The target was the bacterial small ribosomal subunit protein uS15, with the sequence: MKRDQKKKIISSHGRHTKDTGSPEVQIAILSNRIESLSAHMKDHPKDEHSKRGLLGIVSKRRKLLNYMRTKKKEAYEVLINKLGIRK

The starting design was a 92-residue minibinder: DGESDEEIVSELLELIEELLEDLKNGEISAEEALEEVIELVEVIFIIAKGNKELLEKVAESIMDIYDKNKNPEVKAIIAVAYKSIIEEIKKQ

The site was a largely helical, basic face of uS15, which the binder met with two helices. Binder helix 1 laid I8 and L12 against target L55 and presented acidic side chains to target K51, R52 and R62. Binder helix 2 placed V43 and I46 on a hydrophobic patch around target M41 and L54, and paired E39 with target R61.

All structures and outcomes described here were computed, and none has been tested experimentally. Each step introduced one or two mutations into the parent, the best design at that point.

The first step combined E31D and E39Y, and the variant was flagged as probably far looser than the parent. In binder helix 2, E31 had only grazed target K87, whereas E39 had formed a salt bridge with target R61. The variant could not be placed on the target with confidence. Loss of the charge pair was a plausible cause, but the two mutations were not separated.

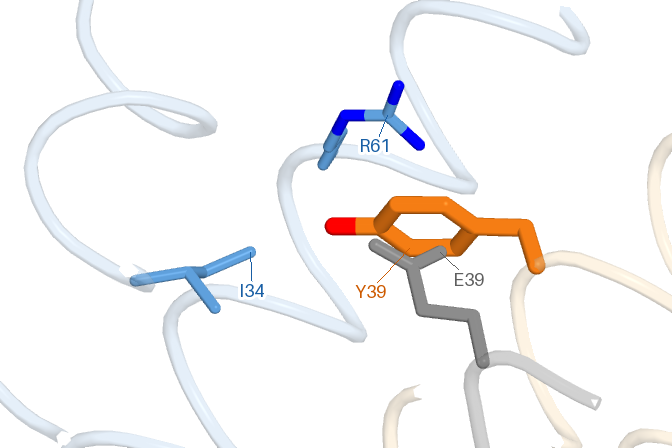
E39Y is shown with target I34 and R61, with the old side chain in gray, the new one in orange and target residues in blue. Throughout, dashed lines are the polar contacts of just the one model drawn; the discussion ignores those that don't recur across predictions.

Predicted binding after I46F was much worse than that of the parent. I46, late in binder helix 2, had packed against target S38, M41 and L54, and no reliable complex emerged with phenylalanine there. Since both side chains are hydrophobic, the result suggested a problem of shape, with the rigid ring too large for the space.

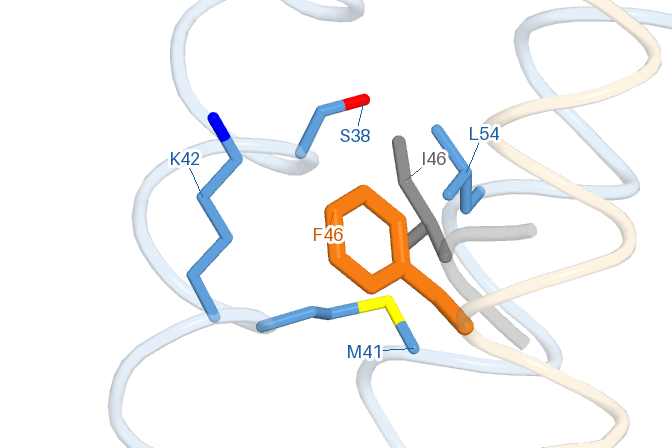
I46F is shown with target S38, M41, K42 and L54.

Per the model, E18F probably impaired recognition of the target severely. E18 in binder helix 1 had formed a salt bridge with target R62, and the variant had no well-defined binding mode. An aromatic ring can stack on arginine, but here it apparently could not stand in for a carboxylate.

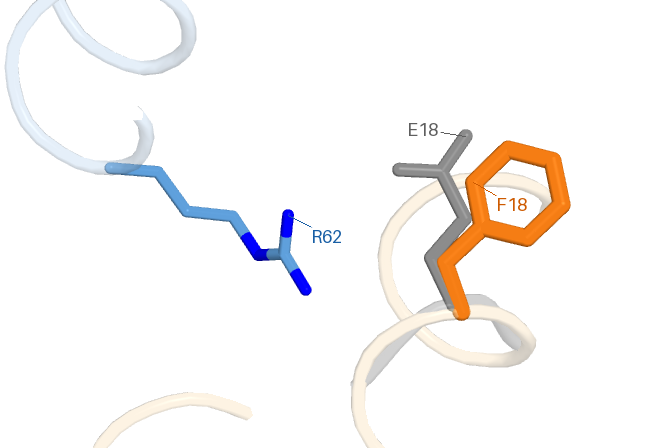
E18F is shown near target R62, with the variant overlaid on the parent's pose.

E11Y was flagged as probably binding far more weakly than the parent. E11 in binder helix 1 had paired with target R52 and packed against target L55. With tyrosine, the position of the binder became uncertain. The mutation both removed a charge and added bulk, and this step could not distinguish those effects.

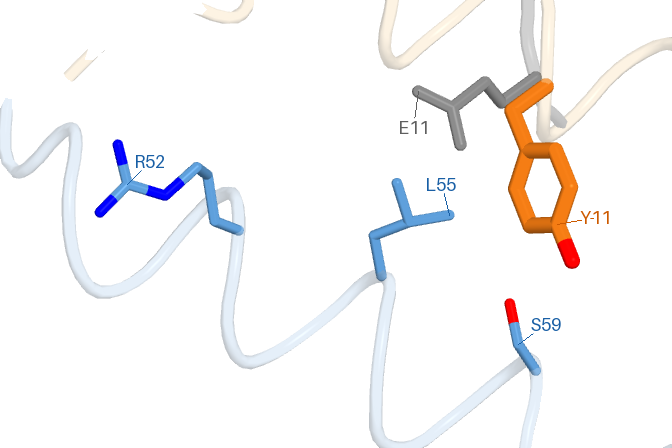
E11Y is shown with target R52, L55 and S59.

Binding after E11P was predicted to be better than that of the parent, and the mutation was carried forward. Proline gave up the salt bridge with target R52 but still packed against target L55. Elsewhere, binder I47 gained a backbone hydrogen bond to target K51, and binder I46 lost contact with target L54. The salt bridge was evidently dispensable, which made bulk the likelier problem with tyrosine. Proline usually disturbs a helix and may have adjusted how this one sat, but the contacts did not fully explain the gain.

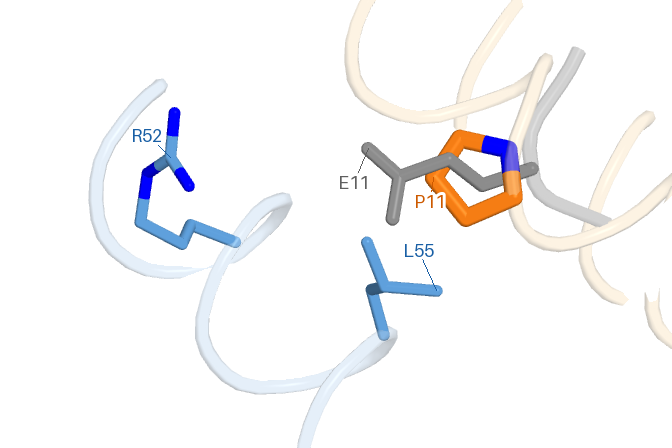
E11P is shown with target R52 and L55.

According to the model, V43A probably impaired recognition, and the E11P design remained the parent. V43 in binder helix 2 had packed against target L54, which alanine scarcely reached. Binder I47 picked up contact with that leucine and binder E32 with target I80, while binder E31 and E35 lost target K87. These shifts apparently did not make up for the smaller hydrophobic side chain.

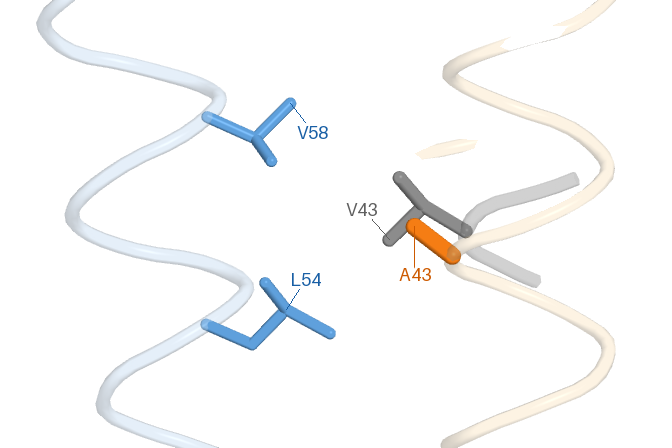
V43A is shown with target L54 and V58.

The pair I8V and E18K was flagged as probably much looser than the parent. In binder helix 1, I8 had packed against target K51, R52 and L55, while E18 was by then only marginally in contact with target R62. No dependable complex was obtained. Valine offers less packing surface and lysine would bring a positive charge near the arginine, so either could have contributed.

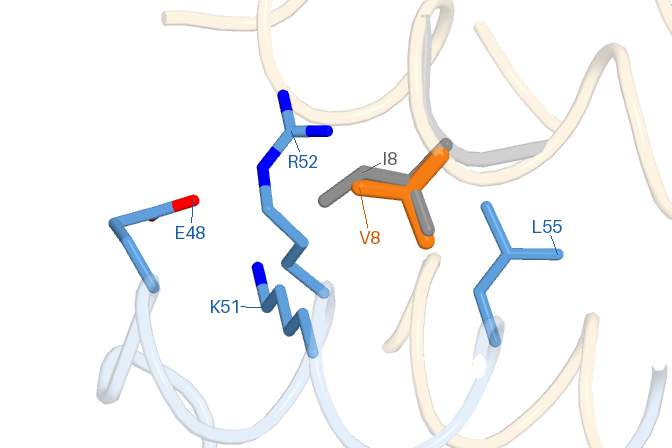
I8V is shown with target E48, K51, R52 and L55, with the variant overlaid on the parent's pose.

Computed binding after D22Q was better than that of the parent, and this variant became the new parent. D22, near the end of binder helix 1, had formed a salt bridge with target R62. Glutamine hydrogen-bonded to both R62 and target N66, while binder E31 lost its contact with target K87. The longer amide side chain can both donate and accept hydrogen bonds, and its reach to N66 probably outweighed the lost charge.

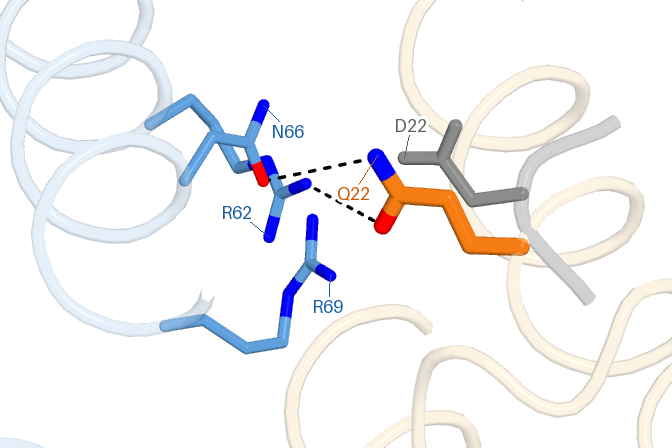
D22Q is shown with target R62, N66 and R69.

Per the model, I8Y probably weakened recognition of the target. Like isoleucine, the tyrosine packed against target K51, R52 and L55, and it added a hydrogen bond to R52. These contacts did not account for the decline, although the ring may have fitted less comfortably than a branched aliphatic side chain.

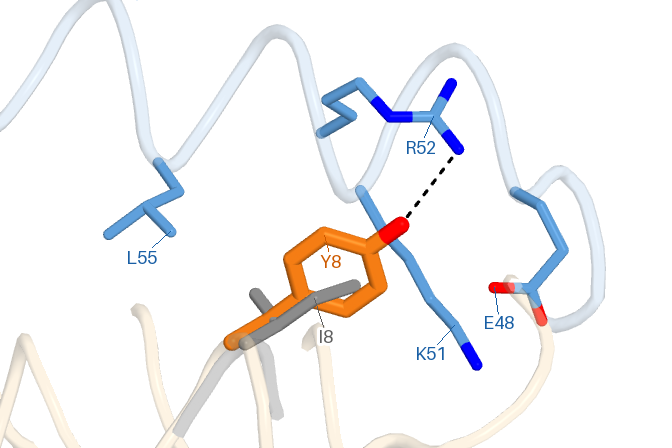
I8Y is shown with target E48, K51, R52 and L55.

L19F together with E35Y was flagged as probably far weaker in binding than the parent. L19 in binder helix 1 had rested against target R62, and E35 in binder helix 2 against R86 in the target's C-terminal loop. The variant gave no trustworthy docking arrangement. Either ring might have crowded the interface, and E35Y also removed a negative charge beside a basic segment.

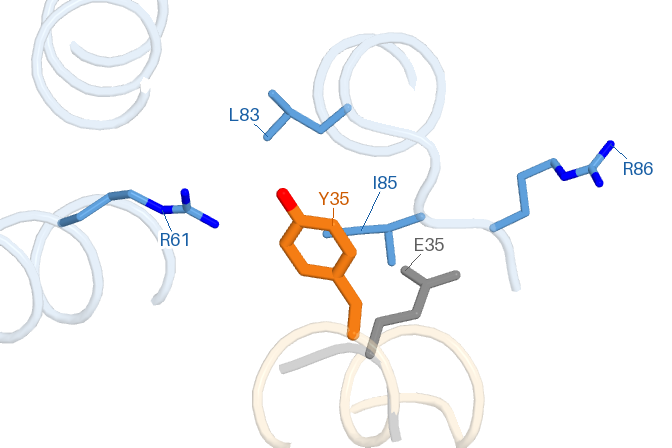
E35Y is shown with target R61, L83, I85 and R86.

Binding after E36D was predicted to be much worse than that of the parent. Both glutamate and aspartate at this position in binder helix 2 formed a salt bridge with target R62, so the contacts offered no explanation. Aspartate is shorter by a methylene group and less favorable in helices, and keeping the bridge may have come at the cost of strain.

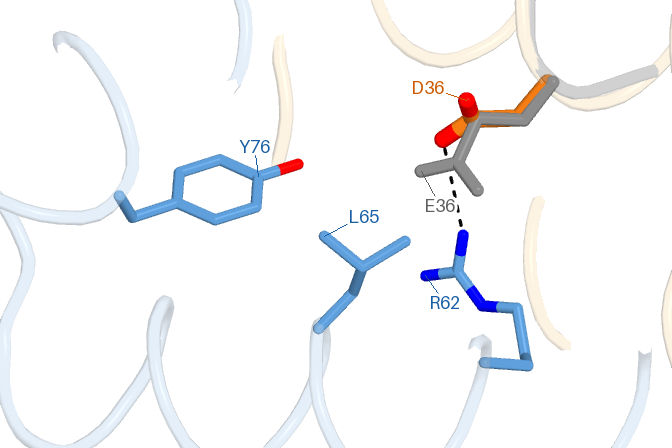
E36D is shown with target R62, L65 and Y76.

In the model, I47M probably impaired recognition to a large degree. I47, at the end of binder helix 2, had packed against target K51 and made a backbone hydrogen bond to it. Methionine kept both interactions and also reached target L54 and L55. The wider contact left the result unexplained, though a long, flexible side chain may have been costly to immobilize or disturbed neighboring packing.

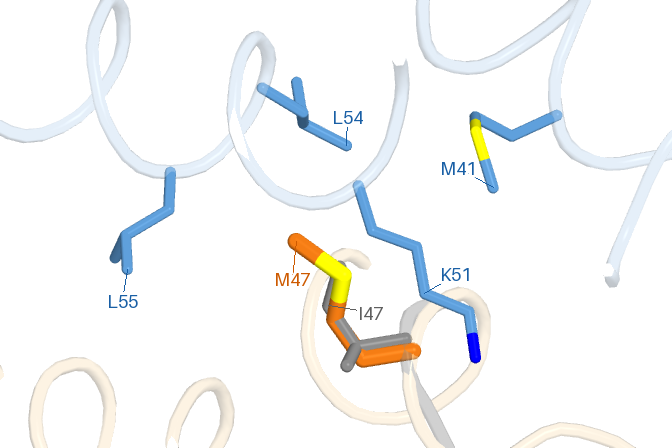
I47M is shown with target M41, K51, L54 and L55.

The combination of L15Q and E39S was flagged as probably far looser than the parent. At position 15 in binder helix 1, glutamine preserved the leucine's packing against target R62 and added a hydrogen bond to target S59. Serine at binder position 39 lost the salt bridge to target R61 and made no persistent contact. Elsewhere, binder S4 hydrogen-bonded to target R52, binder E18 regained its salt bridge with R62, and binder E35 lost target R86. The broken pairing with R61 was the most obvious suspect, but this step alone could not establish it.

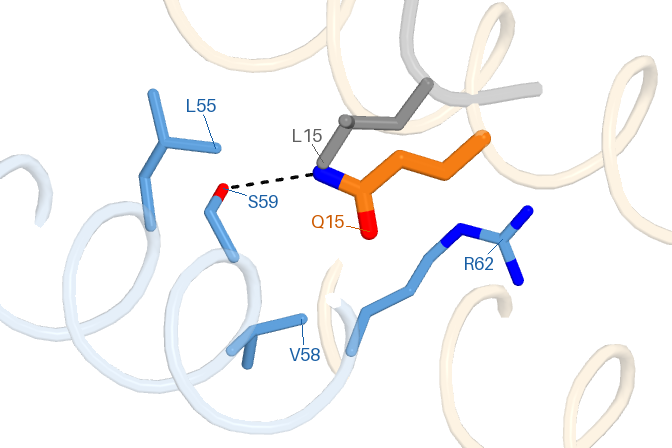
L15Q, from the variant with E39S, is shown with target L55, V58, S59 and R62.

Predicted binding after D1S and L15Q was on par with that of the parent, which was retained. At the binder's N-terminus, D1 had made no lasting contact, and serine only brushed target E48. Binder Q15 again hydrogen-bonded to target S59 and packed against target R62, and binder E18 again paired with R62. Unless D1S masked a penalty, L15Q was tolerated, which pointed to E39S as the main cause of the preceding loss.

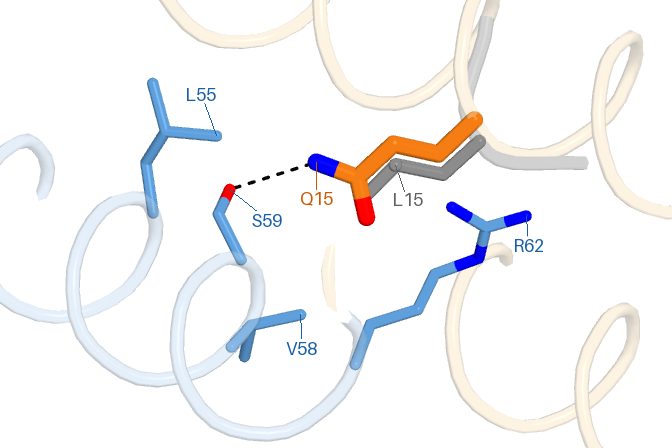
L15Q, from the variant with D1S, is shown with target L55, V58, S59 and R62.

Per the model, I28Q probably impaired recognition greatly. I28, in the loop between binder helices 1 and 2, had packed against target R69, and the variant could not be positioned reliably. Isoleucine may have been needed to cover the aliphatic part of the arginine or to hold the loop in shape, roles less suited to a polar side chain.

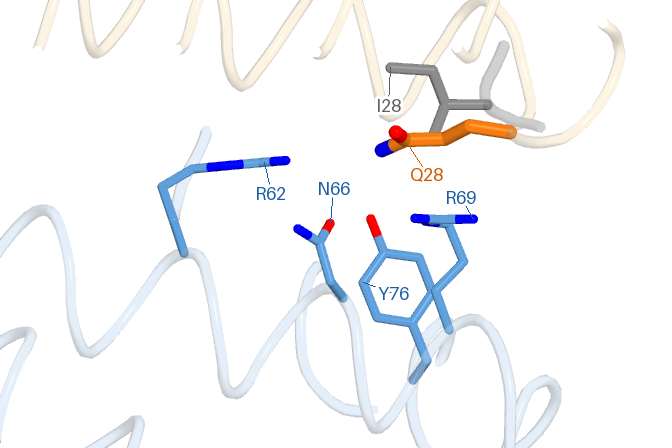
I28Q is shown with target R62, N66, R69 and Y76, with the variant overlaid on the parent's pose.

D1S with K49Q was flagged as probably tighter than the parent, and both mutations were carried forward. Binder S1 again made only glancing contact with target E48. In the loop after binder helix 2, K49 had hydrogen-bonded to the backbone of target K42. Glutamine bonded to the backbone of target M41 instead and kept the packing against target P45. A neutral amide may have suited this basic target better than lysine. D1S had brought no net gain alongside L15Q, which hinted at K49Q as the source, but neither mutation was tested alone.

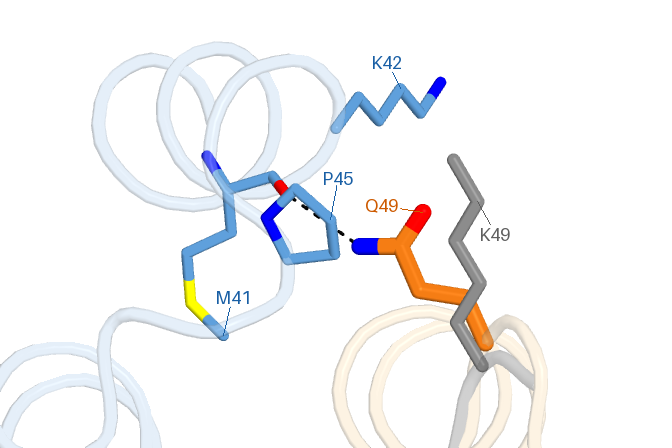
K49Q is shown with target M41, K42 and P45.

Binding after L19I was computed to be comparable to that of the parent, and the mutation was not kept. Both side chains packed against target R62, suggesting that this position in binder helix 1 accepted either branching pattern at the same size.

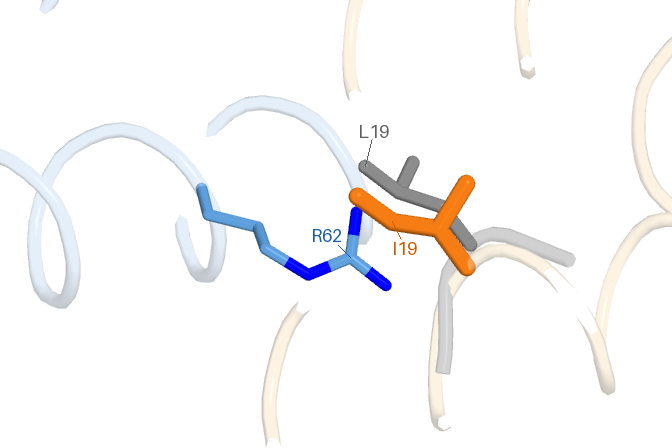
L19I is shown with target R62.

The best design overall carried D1S, E11P, D22Q and K49Q. It was predicted to bind far better than the starting design, with a confidently modelled interface. Its sequence was: SGESDEEIVSPLLELIEELLEQLKNGEISAEEALEEVIELVEVIFIIAQGNKELLEKVAESIMDIYDKNKNPEVKAIIAVAYKSIIEEIKKQ

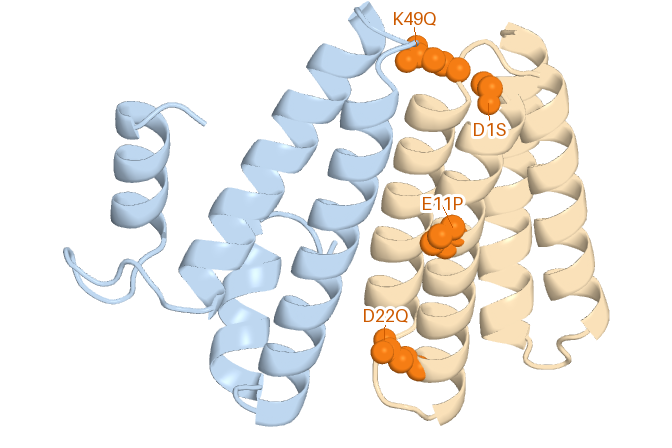
The final complex is shown with the target in pale blue, the binder in pale orange and the side chains that differ from the start as orange spheres.

Taken together, the predictions favored closely sized aliphatic side chains on the target's hydrophobic strip: binder I8 and a compact P11 against target L55, binder V43 and I46 around target M41, L54 and V58, and binder I47 against target K51. They also favored isoleucine at binder position 28 against target R69, and either leucine or isoleucine at binder position 19 against target R62.

Among polar positions, the predictions supported glutamate at binder position 36 for target R62 and, less directly, at binder position 39 for target R61. Not every basic residue needed an acidic partner. Glutamine was preferred at binder position 22, where it linked target R62 and N66, and probably at binder position 49, beside the target M41 backbone. The changes to avoid were aromatic rings at the interface positions tested, shorter side chains at binder positions 36 and 43, methionine at 47 and a polar replacement at 28. Added contacts alone were not a reliable sign of better predicted binding.